Side-chain replacements in a nanobody against a DUF3179 domain-containing protein

A tryptophan in a loop is the landmark of this site on a DUF3179 domain-containing protein from Actinomycetes. A short helix precedes it, and acidic loop residues, a short strand and a pair of glycines follow.

The target sequence, possibly one domain of the full protein, is: MNDVDRLLAQCSWLAEDISVGGPPEQHRPVKLPGLPAFSRLLSTATTTPVRIDGVGHELLAWGPAAARRGWLCRSPEPDDNGAEVPETLRSVWTATGGIVGHFGEPTSPWWWINCDAVLTREAAGSGVDGVFAAYRWMWTDEGLEVPVKSEDFVVVATEANGNLTLAHRRTGEIIWFAPDHAESGVSVLPGCPEYTLYTFDAAPDLPSWVEAGATQWGS

The starting nanobody is: QVQLVESGGGSVQAGGSLRLSCAASGSISNILSMGWFRQAPGKEREGVAALVTDDGDTYYANSVKGRFTVSLDNAKNTVYLQMNSLKPEDTALYYCAARQRLELSGGTYTYQRYWGQGTQVTVSA

This is the structural model for those sequences.
């Protein structure tokens, strides 16, 4: 069973046509400033070129056959200095276009396990204003105002249940929009009611959040 | 080419059960998975359940876990969907799907998806 077979077994409802462009190879070396765990993880992967409906992807994989794990990633693109996103995200995109699927799981809890997209250009280009507008009543019912401006944030992860991880465009501060439940290790953002906005106790900014996800996957 | 023929759809009251069948025929070597998708009016097609043919591993959408069971009869190349405790929100056109690996030259592969024509399931309140 090759790595593409493993991906398709776990992501069997992918509807698209998929072709494999070559055998697995060692991933190119990666050294991203401030992201040593993420860089090491990418640098140690095997990679298989995959096209989905003609769109280039890289399937990254780790571990022995009995415990094989992998990420379906969009192909990297050149740095776009014109994008109004955190520098960390632009840096990541030179190494990978972000994660859009996976197979296998680490033995430890992994923050990205329910995400449909992590660190993708598509997610970062999606609008946040409509989501905040739809949930503004949660603040106003409590006599509060939303303490952040939705236009200051970009999406860095989307979850199947509608939860979003957001990064501040200039500072890289991370907040988590979780209207249906909260987990341990998060705190309600000051000025917000439950089930709206949270911070991650151990990962306040985008570099620390990326490093946490990579460290959890590698464990 | 792989041909998929579904059967077993129909109307049932909430709480009831139905069993869908999908028979695969044609050039059926190297089918990696078979499964079920559904599409309700005005919604996108979504995955419901899938079975990996080599090891029998199964996967379910969260909305159907514990209520639906997918199984395979390898001798007949037929996949089944047992649907229990049906709810009105399960009303949809249900599609059988298969994915086949086709080897190309130079260590390359393509993965072809095949679809049935669909069978209607209607669940009344």
């Amino acid at each position: 069973m090759n790595d593409v077979d493993r991906l398709l077994a776990q992501c069997s409802w992918l509807a698209e046509d998929i072709s494999v462009g070559g055998p697995p190879e060692q991933h190119r070396p990666v050294k991203l400033p401030g992201l040593p765990a993420f860089s090491r993880l990418l640098s140690t992967a095997t990679t298989t070129p995959v096209r989905i409906d003609g769109v280039g992807h890289e399937l990254l994989a780790w571990g022995p056959a009995a415990a094989r794990r992998g990420w379906l990633c969009r192909s990297p693109e050149p740095d776009d200095n014109g994008a109004e996103v955190p520098e960390t995200l632009r840096s990541v995109w030179t190494a990978t276009g972000g994660i859009v699927g996976h197979f296998g799981e680490p033995t430890s809890p992994w923050w990205w396990i329910n995400c449909d997209a992590v660190l993708t250009r598509e997610a970062a280009g999606s609008g946040v204003d409509g989501v905040f507008a739809a949930y503004r009543w949660m603040w106003t019912d409590e006599g509060l105002e939303v303490p952040v401006k939705s236009e200051d944030f970009v999406v860095v992860a989307t979850e199947a249940n509608g939860n979003l991880t957001l990064a501040h465009r200039r500072t890289g501060e991370i907040i988590w929009f979780a209207p249906d439940h909260a987990e341990s290790g998060v705190s309600v953002l000051p000025g917000c009611p439950e089930y709206t906005l949270y911070t991650f106790d151990a990962a306040p900014d985008l570099p620390s959040w990326v490093e946490a996800g990579a460290t959890q996957w590698g464990s | 080419q792989v041909q998929l023929v579904e059967s077993g759809g129909g109307s049932v009251q909430a709480g009831g059960s139905l069993r869908l069948s999908c028979a695969a025929s044609g050039s059926i070597s190297n089918i990696l998975s078979m499964g079920w998708f559904r599409q309700a009016p005005g919604k996108e097609r979504e995955g419901v359940a899938a079975l990996v043919t080599d090891d029998g591993d199964t996967y379910y959408a969260n909305s159907v876990k514990g209520r639906f069971t997918v199984s395979l009869d390898n001798a007949k190349n037929t996949v089944y969907l047992q649907m229990n405790s049906l709810k009105p929100e399960d009303t949809a056109l249900y599609y059988c799907a298969a994915r086949q690996r086709l080897e190309l030259s130079g260590g390359t592969y393509t993965y072809q998806r095949y679809w049935g024509q669909g069978t209607q399931v209607t669940v009344s309140a």

All structures and changes in binding described here are computed, and none has been checked by experiment. Numbering is sequential along each chain and follows no antibody scheme.

At the start, the binder's CDR3 pairs its backbone with the target strand at Ile18 and Val20. CDR1 and CDR2 rest on the helix, and framework Phe37 lies against the target's tryptophan, Trp13. Each design is built on and compared with the best so far, the template.

Arg99Gly, in CDR3, is predicted to be damaging. The arginine lies against target Leu8 and hydrogen bonds to the backbone of Leu14. Glycine has no side chain to do either, which probably explains why no reliable binding pose emerges.

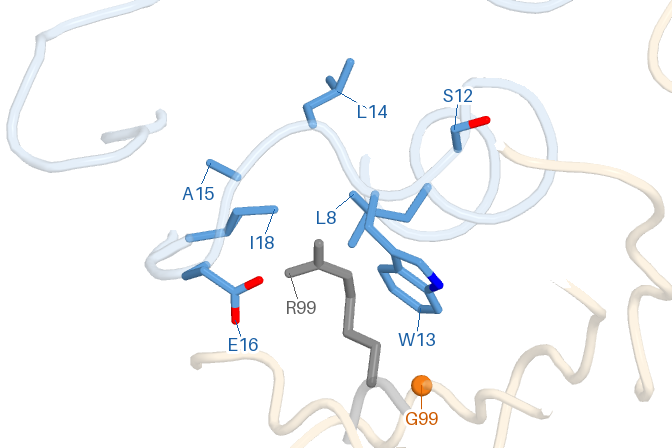
Arg99Gly near target Leu8 and Leu14, with the old side chain gray, the new residue orange and the target blue. Here and below, any dashes link polar atoms that lie close in one sampled model; only those that persist from model to model count as bonds in the text.

Arg101Tyr with Tyr109Phe, both in CDR3, scores below the template. Arg101 forms a salt bridge with target Asp5, while Tyr109 pairs backbones with target Val20. The design cannot be placed with confidence. Phenylalanine could keep a backbone bond, so the lost charge is the likelier cause, though the two are not separated.

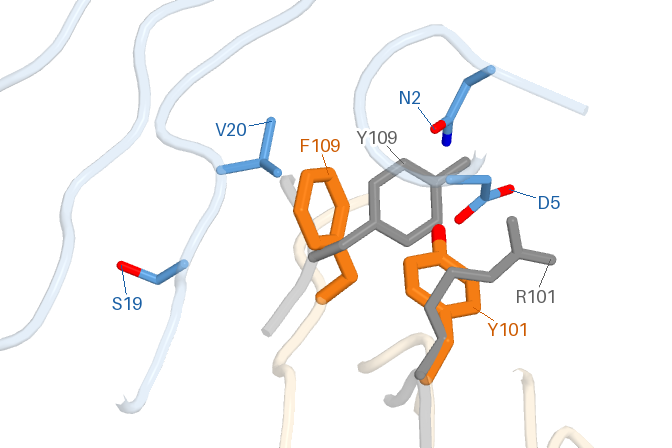
Arg101Tyr and Tyr109Phe, laid onto the template's pose, near target Asp5 and Val20.

The CDR3 pair Tyr109Ala and Gln112Asp is computed to be favorable and gives the new template. Alanine keeps both the backbone bond and the packing with target Val20, so the ring appears dispensable. Gln112 has no consistent partner, and the aspartate sits near the like charge of target Asp17. Binder Arg113 gains a backbone hydrogen bond to Asp17, while binder Tyr59 leaves target Gln10 and binder Thr110 loses its bond to target Ile18. These mixed changes do not readily explain the gain.

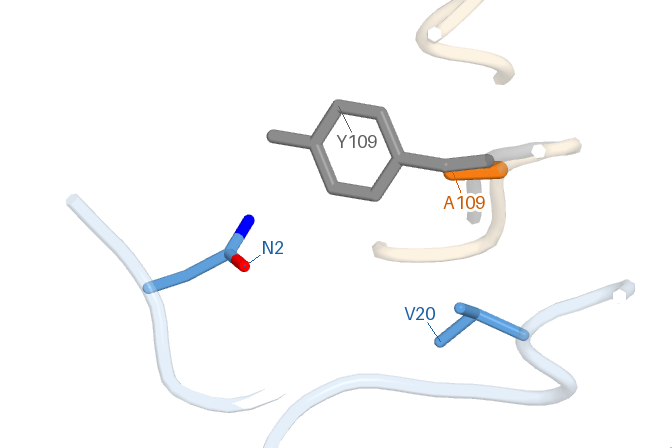
Tyr109Ala beside target Asn2 and Val20.

Gly107Ile with Thr110Trp is predicted to be severely damaging. In the template, Gly107 only grazes target Val20, Gly22 and Pro23, and Thr110 brushes Ile18 and Ser19. No dependable complex forms, perhaps because the added bulk crowds the strand or because CDR3 needs glycine's flexibility.

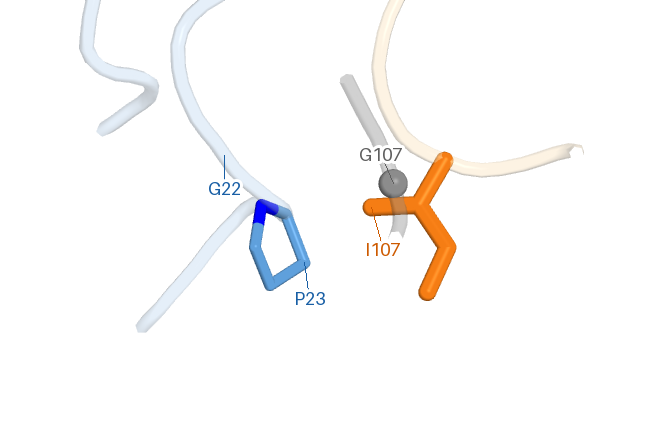
Gly107Ile beside target Gly22 and Pro23.

A design with Thr108Gly and Asp112Arg is expected to be a weaker binder. Arg112 turns the charge mismatch with target Asp17 into a salt bridge, but position 108 gives up its packing against target Gly21 and merely skims Val20. That loss, or a looser loop, may be the cost.

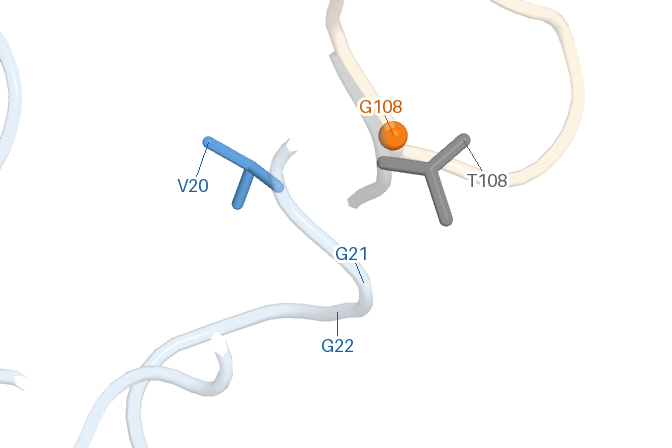
Thr108Gly near target Val20, Gly21 and Gly22.

Asp112Arg alone is predicted to be tolerated, with no clear gain, so the template stays. The salt bridge to target Asp17 forms again, and binder Tyr59 regains target Gln10. Matching the charge is apparently not enough by itself, and the preceding loss now points to Thr108Gly.

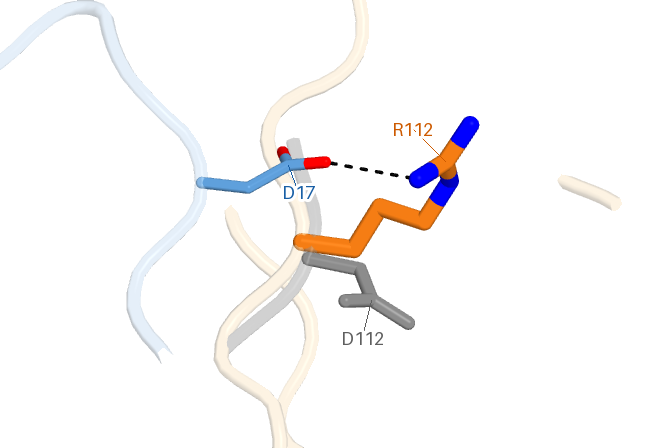
Asp112Arg beside target Asp17.

Arg99Ser with Thr108Ile scores far below the template, where Arg99 touches target Leu8 and bonds to the backbones of both Leu14 and Glu16. The design finds no convincing pose. Serine is probably too short to reach that loop, although isoleucine at the contact with target Gly21 may contribute.

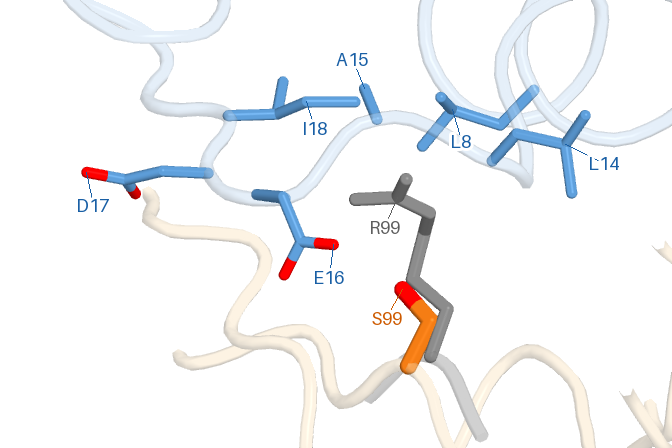
Arg99Ser near target Leu8, Leu14 and Glu16.

Ser33Leu, in CDR1, with Thr108Leu is computed to be about neutral and is not carried forward. Position 33 goes from grazing target Ser12 to packing against Ala9, and Leu108 stays on target Gly21. Binder Leu32 gains target Asp5, but binder Phe37 loses Trp13. Binder Arg113 also trades the backbone of Ser12 for that of Ala15, and binder Asp112 moves away from Asp17. The changes seem to cancel.

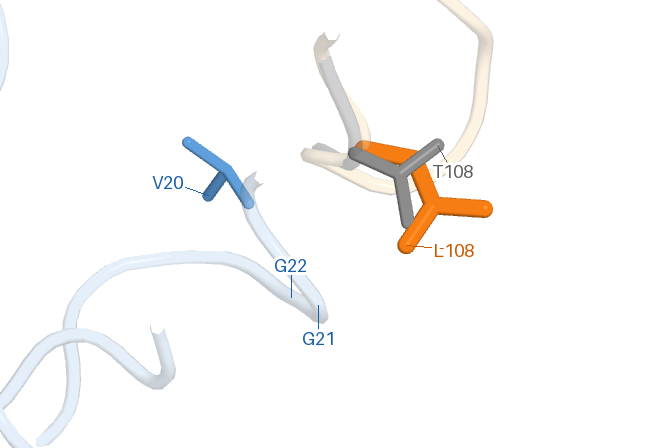
Thr108Leu near target Val20, Gly21 and Gly22.

For Arg99Val with Gly106Ile, the computed result is strongly unfavorable, and the pose is unresolved. Valine cannot supply the arginine's hydrogen bonds to target Leu14 and Glu16. Gly106 lies lightly against target Gly22 and Pro23, where isoleucine could distort CDR3. Either may be responsible.

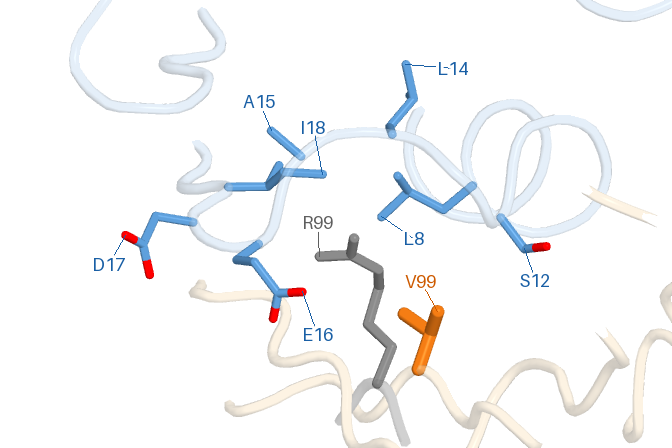
Arg99Val near target Leu8, Leu14 and Glu16.

Ala50Ser, in CDR2, with Tyr111Ile, in CDR3, is expected to give a much weaker binder. Ala50 hardly reaches target Ser12, whereas Tyr111 nestles among target Val4, Leu8, Ile18 and Val20 and hydrogen bonds to Asn2 and Asp5. There is no trustworthy pose to inspect, but losing the ring and hydroxyl between helix and strand is the more plausible cause.

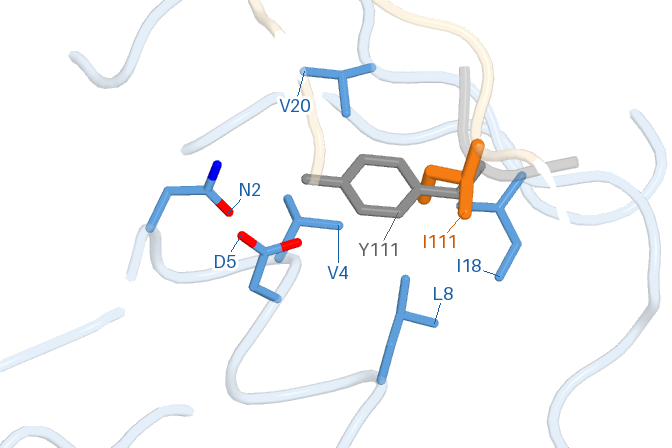
Tyr111Ile among target Val4, Asp5, Leu8, Ile18 and Val20.

Thr108Trp with Ala109Trp is predicted to be highly damaging. The template's residues sit against target Gly21 and Val20, with Ala109 bonded to the strand's backbone. The design has no well-defined placement, possibly because adjacent indole rings obstruct that close pairing.

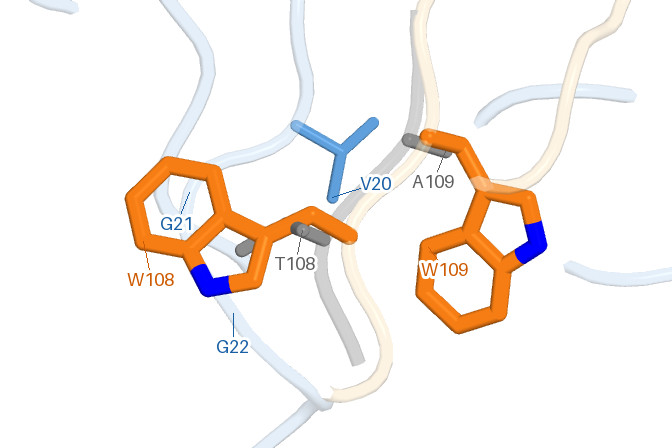
Thr108Trp and Ala109Trp near target Val20, Gly21 and Gly22.

Arg99Gln with Tyr111Phe scores far below the template. Glutamine is shorter than arginine and uncharged, so it should hold the backbone of target Leu14 and Glu16 less well. Phenylalanine keeps the ring but lacks the hydroxyl for target Asn2 and Asp5. The pose is uncertain, and the loss cannot be assigned to one replacement.

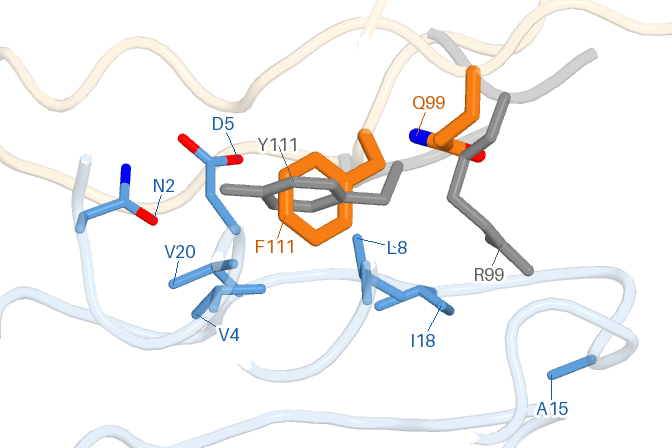
Arg99Gln and Tyr111Phe near target Asn2, Asp5, Leu8 and Ile18.

Thr108Arg with Asp112Lys is predicted to be advantageous, and this design becomes the template. Arg108 keeps the contact with target Gly21, while Lys112 lies along target Asp17 and replaces the like-charge pairing with a salt bridge. Added positive charge plausibly suits this acidic site. Still, Arg112 makes that bridge without benefit, so neither replacement can take sole credit.

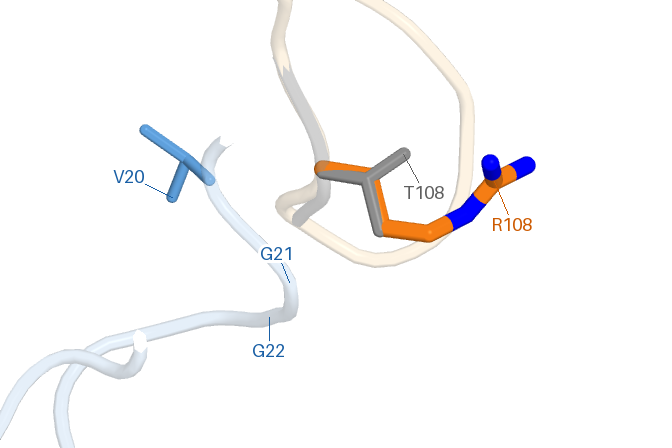
Thr108Arg near target Val20, Gly21 and Gly22.

Gly107Ser with Lys112Arg is computed to be unfavorable. Serine packs against target Pro23, which glycine only grazes, and binder Leu32 gains target Asp5. Here, however, Arg112 scarcely meets target Asp17. The missing salt bridge or the loss of glycine's freedom may outweigh the new packing.

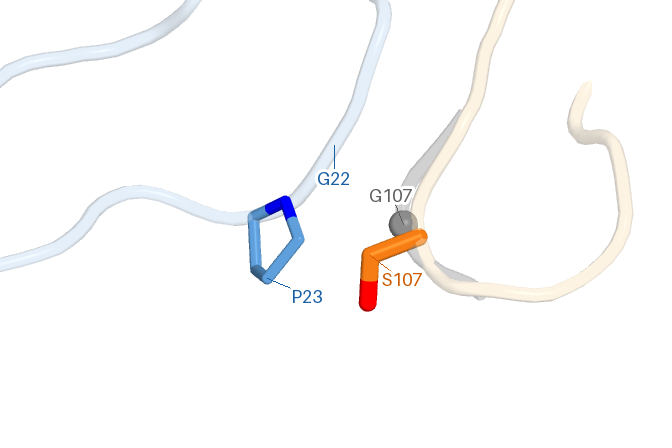
Gly107Ser beside target Gly22 and Pro23.

Tyr59Glu, in CDR2, with Arg108Leu scores below the template. The tyrosine bonds to the backbone of target Ala9 and rests on Ala9 and Trp13. Glutamate keeps Trp13 and bonds to Ser12, but leaves Ala9, while Leu108 still touches target Gly21. The lost helix contact may matter, as may the shift toward negative charge that both replacements bring.

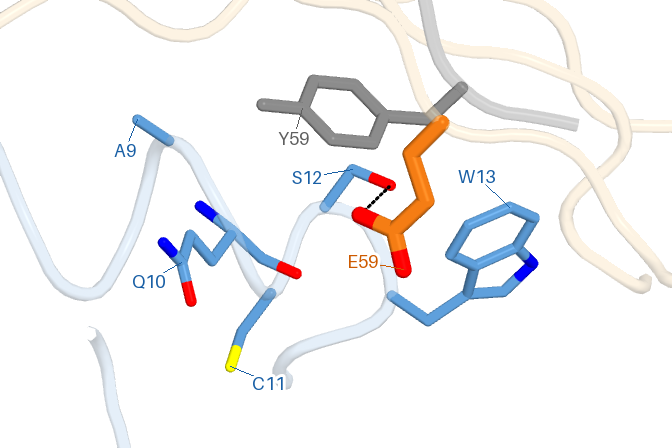
Tyr59Glu near target Ala9, Ser12 and Trp13.

Ser33Thr is expected to make a stronger binder and is kept. The serine has no lasting contact in this template, whereas threonine just reaches target Leu8 and Ala9, and neighboring Leu32 settles against target Asp5. The direct contact is so light that the extra methyl may act mainly by positioning CDR1 on the helix.

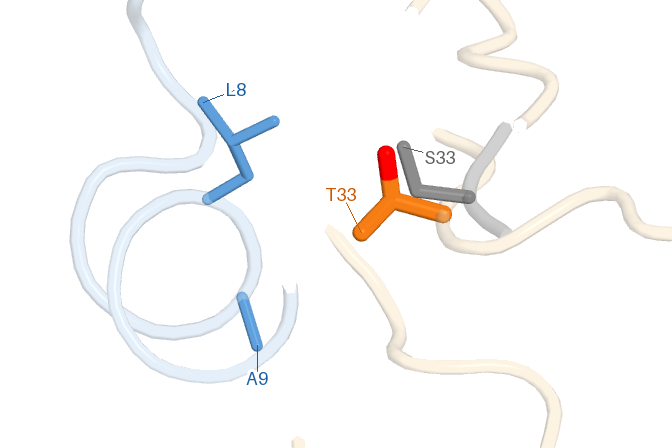
Ser33Thr beside target Leu8 and Ala9.

This design is the best overall, carrying Ser33Thr, Thr108Arg, Tyr109Ala and Gln112Lys. It scores far above the starting nanobody, and its interface is predicted with moderate confidence.

Its sequence is: QVQLVESGGGSVQAGGSLRLSCAASGSISNILTMGWFRQAPGKEREGVAALVTDDGDTYYANSVKGRFTVSLDNAKNTVYLQMNSLKPEDTALYYCAARQRLELSGGRATYKRYWGQGTQVTVSA

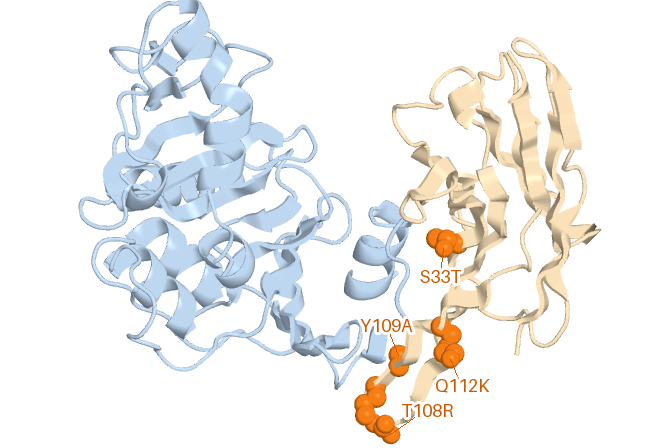
The final complex, with the target pale blue, the binder pale orange and side chains that differ from the start as orange spheres.

Against this target, the predictions favor a CDR3 that pairs with the strand through the backbone of positions 109 and 111. They favor Tyr111 between helix and strand, Arg99 reaching the loop backbone and probably Arg101 facing target Asp5. Every design that replaces one of these scores lower, although only Arg99 is tested alone.

Around that core, the preferred binder has threonine at 33 and tyrosine at 59 by the helix, alanine at 109, and a side chain at 108 that reaches target Gly21. Arginine there, combined with Lys112 opposite target Asp17, fares best. The predictions argue, from paired replacements, against giving up the glycines at 106 and 107, crowding 108 to 110 with tryptophan, reducing 108 to glycine or putting an acid at 59.